Scientist: Our starting design is a nanobody against a dinitrogenase iron-molybdenum cofactor biosynthesis domain-containing protein.

The target: MAKKIIIPVENQNGLEAKLAGHFGRAPYFAVIEMEENGELVSLKTVANFDEHFGGRGHAHDNILSEKPDIIIVYGMGPRGLASMAEAGVLVLKAQGNTVQEVLAAFRENKLEVIAEGCDHGHHCH

The nanobody: QVQLVESGGGLVQPRGSLRLSCAASGFTLNNYVVSWYRQAPGKEREMVSTIIMLFDLTNYSDSVKGRFTISRDNAKNTVYLHMNSLKPEDTAVYYCNAASPSRNPWGQGTQVTVSS

In silico complex, binder last:
């Protein structure tokens, strides 16, 4: 029952890779399979085609073809959040600098949900 | 329509137990982070417990750790809060929240009163 987690990263260093600051402009994505109990099953790194072929804004749709359950990022723009919302993909705010550190915080359930805009009108920050 | 409904609150003696339920209708909880919050009269609402529904990954406030347990039942689209060793300071309205990128519904709350 492995679940798929995607994290934007700056390089191909696996668990040691630093998170990228922007999802759409990340050169790579870490694609992680993890059991419900938090056990790591696999980790692979894929290149961001939008980065390499000049199309901004398509990274979200391309990465959705990997069928993630969760995406973990420092932040995501409104277009990206809308895409994830339509796909039913959970978006969590990263804590830590590397994939390994972020997954440790995730296992402890310390990461907050990133939500699209102000859905209540008075909860915008 | 999207709705969360809490139930299971009531009056209980100190050191007693209750189980709260948070049932979702109009959507499935499977891709959500579900949390219990509580608010006592004159106090700010505080987080009690949270669960990532896709995982068996939970977190608890220090004030309830070891006494309360959050659990899920995916077949019933429901999250539970099992409250043991209840104290008068646990008296509050308990709210369920389900968070995702698209929506963040809240239940109407269920009153828990622990007699002193």
């Amino acid at each position: 029952m492995a679940k798929k987690i995607i994290i934007p990263v700056e390089n191909q260093n696996g668990l040691e890779a630093k998170l990228a600051g922007h999802f759409g402009r990340a050169p790579y994505f870490a694609v992680i399979e993890m059991e419900e109990n938090g056990e790591l099953v696999s980790l692979k790194t894929v290149a961001n085609f939008d980065e390499h072929f000049g199309g901004r804004g398509h990274a979200h749709d391309n990465i959705l073809s990997e069928k993630p359950d969760i995406i973990i990022v420092y932040g995501m723009g409104p277009r990206g959040l809308a895409s994830m919302a339509e796909a039913g993909v959970l978006v969590l705010k990263a804590q830590g600098n590397t994939v390994q550190e972020v997954l440790a915080a995730f296992r402890e359930n310390k990461l907050e949900v990133i939500a699209e805009g102000c859905d209540h009108g008075h909860h915008c920050h | 329509q999207v709705q969360l409904v809490e139930s299971g609150g009531g009056l209980v003696q100190p050191r007693g137990s209750l189980r709260l339920s948070c049932a979702a209708s109009g959507f499935t909880l499977n891709n959500y982070v579900v949390s219990w919050y509580r608010q006592a009269p004159g106090k700010e609402r505080e987080m009690v417990s949270t669960i990532i529904m896709l995982f068996d990954l939970t977190n608890y406030s220090d004030s309830v750790k070891g006494r309360f347990t959050i659990s899920r039942d995916n077949a019933k689209n429901t999250v539970y809060l099992h409250m043991n060793s209840l104290k008068p300071e646990d008296t509050a309205v308990y709210y369920c929240n389900a968070a995702s990128p698209s929506r963040n519904p809240w239940g109407q709350g269920t009153q828990v009163t622990v007699s002193s």

How does it sit?

Colleague: Mostly on CDR2. Numbering sequentially along each chain, binder I52, L54, F55 and L57 cover a patch around target M34, I70 and F106. Target E36 forms a backbone hydrogen bond with binder D56 and a salt bridge with framework R72. CDR1 and CDR3 lie around target L90 and V113. All the structures and binding effects here are predictions, not measurements.

Scientist: Is the interaction likely to be reinforced by F55->Y?

Colleague: No, it is predicted to be severely undermined. Tyrosine keeps phenylalanine's neighbours, including target I5, M34, I70 and F106, but binder D56 loses its bond to target E36. The added hydroxyl may fit poorly in these greasy surroundings.

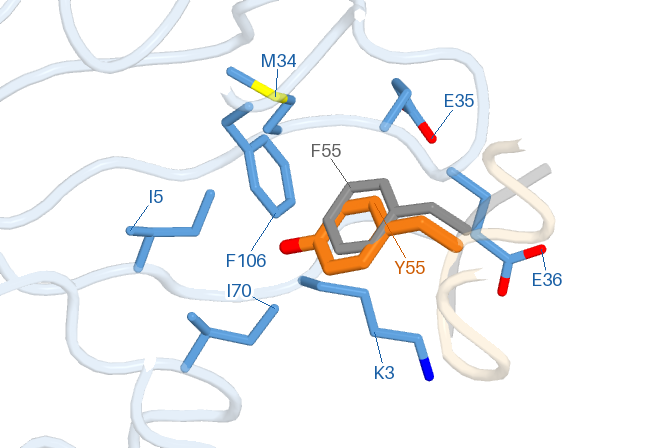
F55->Y, with the old side chain gray, the new one orange, and target residues including M34, I70 and F106 blue. In every panel, a dashed line is a polar contact in that particular model; the text counts only contacts that most of the models share.

Scientist: If we make L54->R, do we lose affinity?

Colleague: Yes, predicted affinity falls sharply. Leucine rests against target D69 and I70, and arginine trades that packing for a salt bridge to D69. Binder F55 and D56 also lose contacts with target E36, so the charge pair probably cannot repay the disturbance.

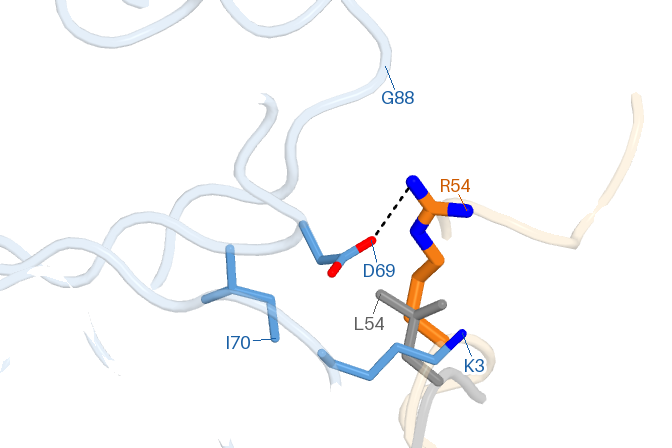
L54->R beside target K3, D69, I70 and G88.

Scientist: Is F55->T likely to make the binder stickier?

Colleague: No, we expect it to be less sticky. Threonine only grazes the patch the ring covers, and target E36 loses its links to both binder D56 and R72.

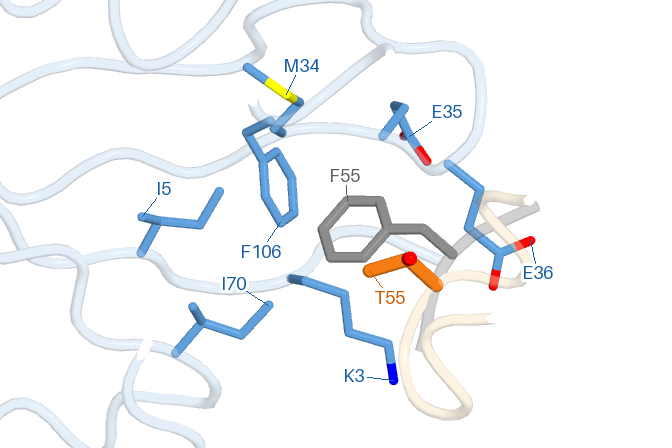
F55->T among target residues including K3, E36, I70 and F106.

Scientist: Is the interaction likely to be reinforced by L57->F?

Colleague: Yes, it is predicted to be reinforced. The ring keeps leucine's packing against target F106 and R107 and the backbone hydrogen bond to N109, while reaching target M34, N37 and G38. That wider coverage plausibly explains the gain. This becomes the parent sequence, on which we build.

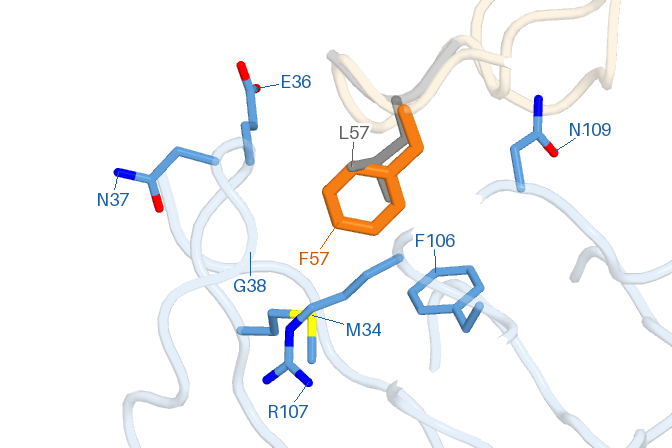
L57->F with target residues including M34, N37, G38, F106 and R107.

Scientist: If we make I52->F, do we lose affinity?

Colleague: Yes, computed affinity drops steeply. Isoleucine lies against target F106 and N109, whereas phenylalanine meets I70, L90, L92 and F106. Meanwhile binder V33 loses target L90, and binder F57 loses target M34 and N37, though it gains N109. The ring seems to crowd its neighbours.

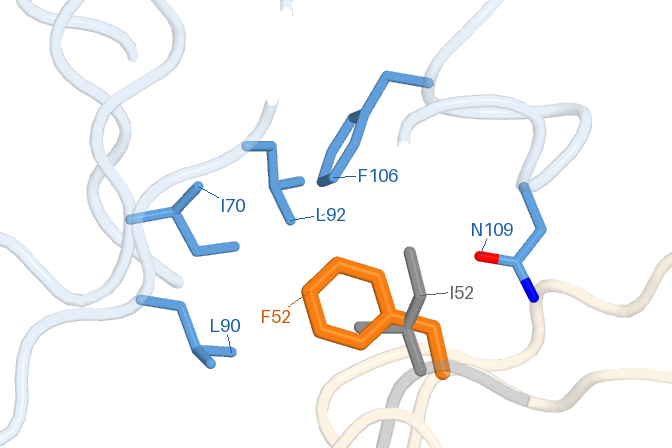
I52->F amid target I70, L90, L92, F106 and N109.

Scientist: Is I51->E, also in CDR2, likely to make the binder stickier?

Colleague: No, it is modelled as less sticky. Either residue merely brushes target N109, so the contacts offer no explanation.

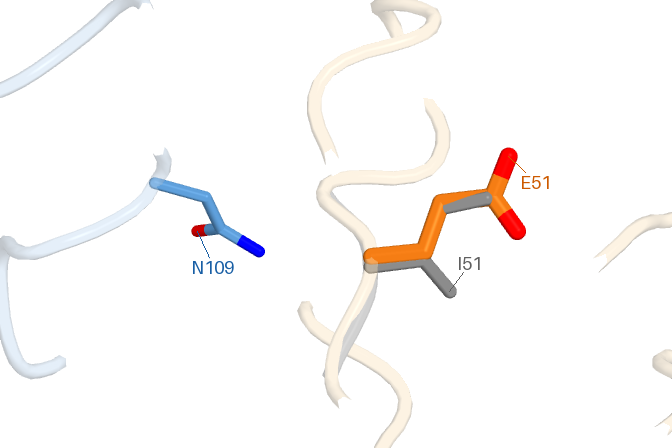
I51->E near target N109.

Scientist: Would I51->Y reinforce the interaction?

Colleague: No, it is predicted to undermine it. Contact with target N109 stays marginal, while binder F57 exchanges target M34 for N109. Given both substitutions, isoleucine may matter for supporting the loop's shape.

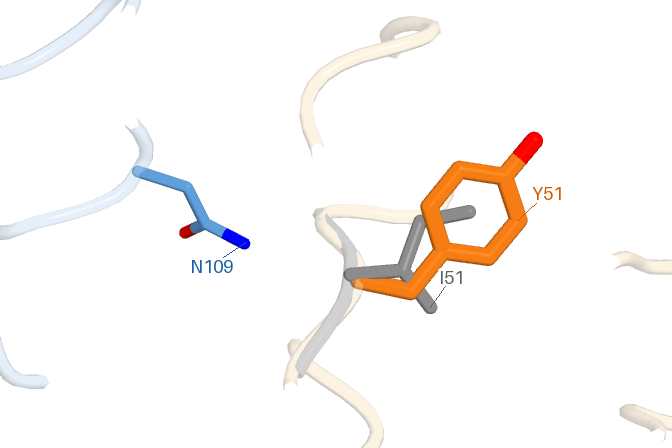
I51->Y alongside target N109.

Scientist: If we make T50->E, do we lose affinity?

Colleague: Yes, predicted affinity falls. This CDR2 position keeps its backbone hydrogen bond to target N109, and the contacts leave the loss unexplained.

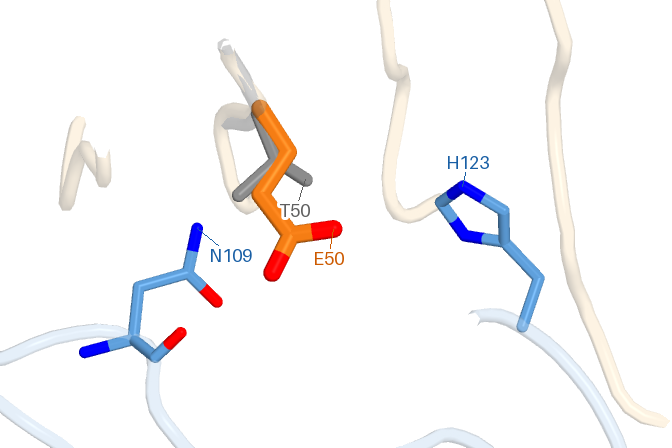
T50->E with target N109 and H123.

Scientist: Is F57->M likely to make the binder stickier?

Colleague: No, we expect less stickiness. Methionine retains target F106, R107 and N109 but gives up M34, N37 and G38. Its footprint matches leucine's, suggesting that the ring's extra coverage matters.

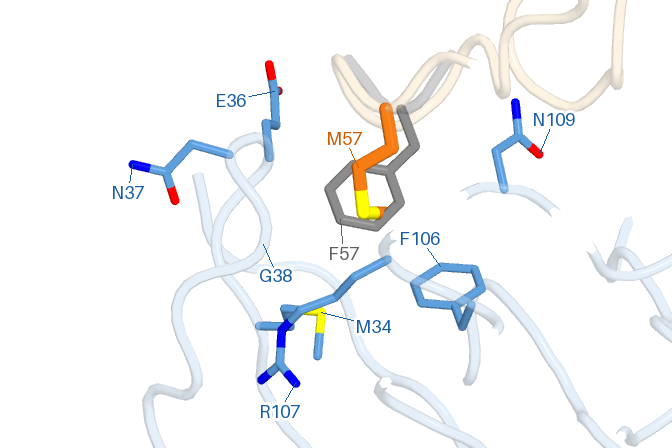
F57->M beside target residues including M34, N37, G38 and F106.

Scientist: Is the interaction likely to be reinforced by F57->W?

Colleague: No, it is greatly undermined in the prediction. Tryptophan keeps most of phenylalanine's contacts and adds a hydrogen bond to the backbone of target E36. However, E36 loses its bond with binder D56 and its salt bridge with binder R72. The larger ring apparently displaces more than it supplies.

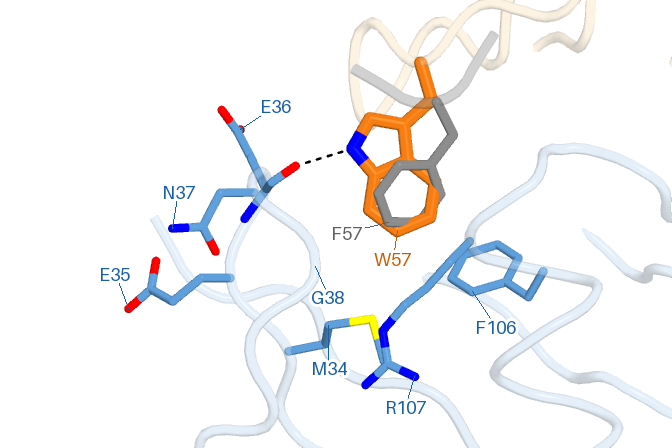
F57->W with target residues including M34, E36, F106 and R107.

Scientist: If we make F55->V, do we lose affinity?

Colleague: No, we are predicted to gain it, and V55 joins the parent sequence. Of the ring's contacts, valine keeps only target E36, but binder L54 now reaches target L90, and binder D56 nestles against E36. A small nonpolar residue may let the loop settle while preserving the backbone bond that tyrosine and threonine lose. Those trials have L57, though, so the comparison is imperfect.

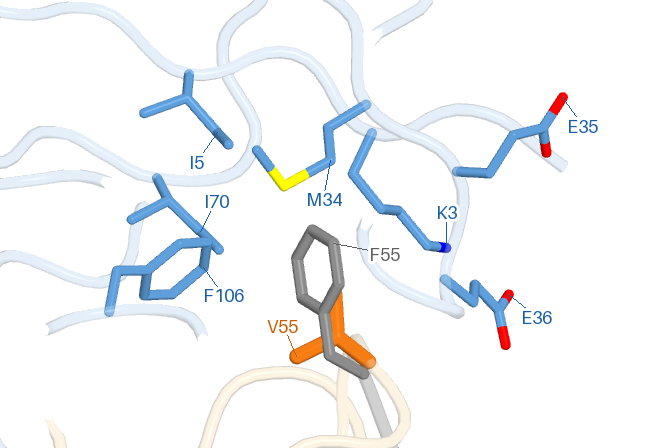
F55->V among target residues including M34, E36, I70 and F106.

Scientist: Is N30->R, in CDR1, likely to make the binder stickier?

Colleague: No, predicted binding is about unchanged, so N30 stays. Asparagine has no consistent target partner. Arginine brings its positive charge near that of target K3, and binder D56 loses its packing against target E36, at little apparent cost.

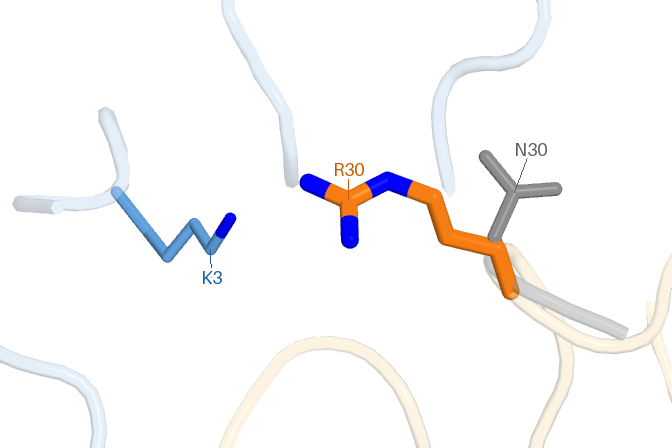
N30->R near target K3.

Scientist: Is the interaction likely to be reinforced by N31->I, next door?

Colleague: No, we expect it to be undermined. Asparagine hydrogen-bonds to the backbone of target G88. Isoleucine only leans against that residue, probably leaving a polar backbone group without its partner.

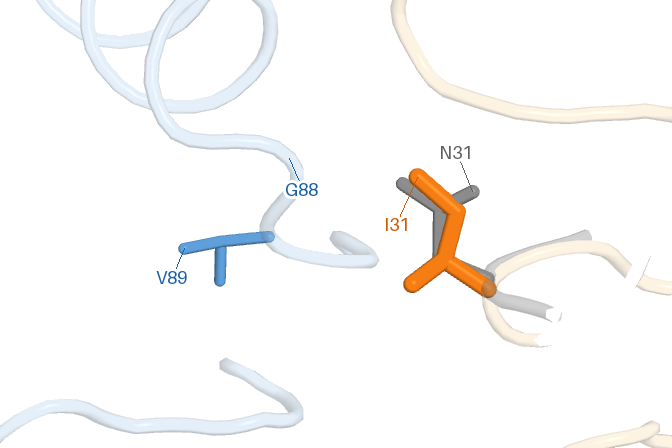
N31->I beside target G88 and V89.

Scientist: If we make P101->T, in CDR3, do we lose affinity?

Colleague: No, computed affinity rises, and T101 enters the parent sequence. Proline touches target A85, L90 and V91. Threonine gives up L90, adds target L81 and M84, and keeps the backbone bond with target E116. It also hydrogen-bonds to the backbone of target V89 and V91. Unlike proline, it has a hydroxyl and a backbone NH, which plausibly suit this stretch of accessible backbone.

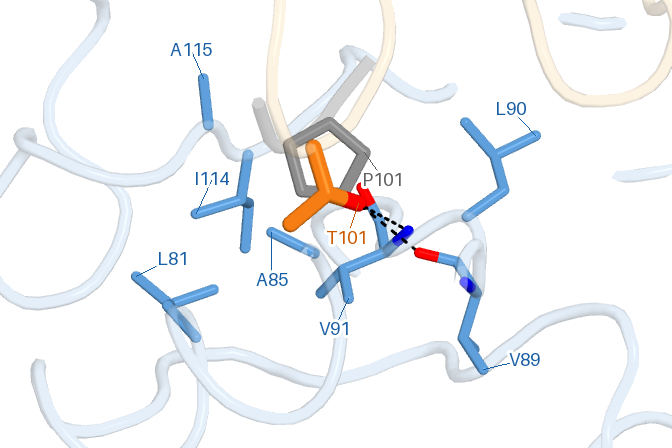
P101->T with target residues including L81, A85, V89 and V91.

Scientist: On this parent sequence, is L54->R likely to make the binder stickier?

Colleague: No, it is predicted to be less sticky. Arginine again pairs with target D69, but sacrifices leucine's contacts with target I70 and L90 and presses against the positively charged target K3. Both trials suggest that nonpolar packing is worth more here than the salt bridge.

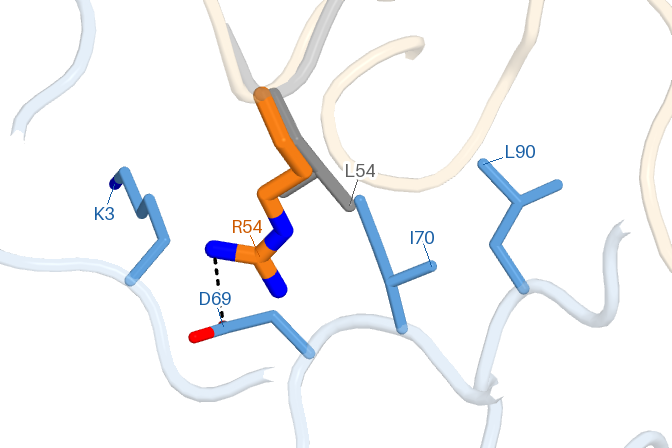
L54->R amid target K3, D69, I70 and L90.

Scientist: Which design comes out best overall?

Colleague: The one carrying L57->F, F55->V and P101->T. It is predicted to bind far better than the start, with a confidently modelled interface.

Its sequence: QVQLVESGGGLVQPRGSLRLSCAASGFTLNNYVVSWYRQAPGKEREMVSTIIMLVDFTNYSDSVKGRFTISRDNAKNTVYLHMNSLKPEDTAVYYCNAASTSRNPWGQGTQVTVSS

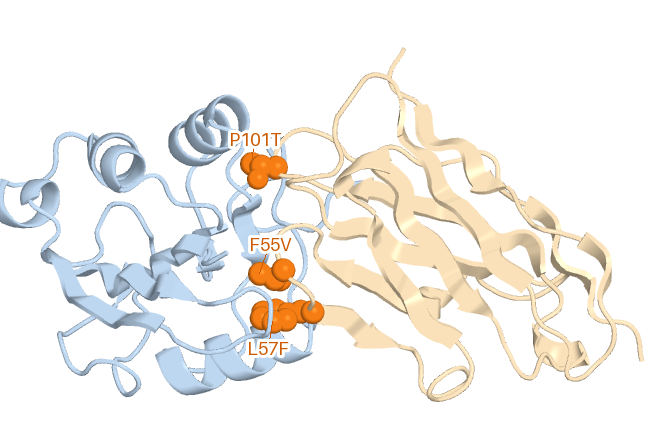
The whole final complex, with the target pale blue, the binder pale orange and side chains that differ from the start as orange spheres.

Scientist: So what does this target want from a binder?

Colleague: The predictions favor carefully sized nonpolar side chains in CDR2: isoleucine at 52 against target F106, leucine at 54 against target I70 and L90, valine at 55 beside target E36, and phenylalanine at 57 spanning target M34 and R107. Where the target offers backbone, at G88, V89 and V91, they favor small hydrogen-bonding residues, binder N31 and T101. They also favor retaining binder T50 and I51, and the links from binder D56 and R72 to target E36.

They disfavor hydroxyl-bearing residues at binder position 55, a ring at 52, tryptophan at 57 and arginine at 54. Above all, they warn against adding a contact at the expense of those its neighbours already make.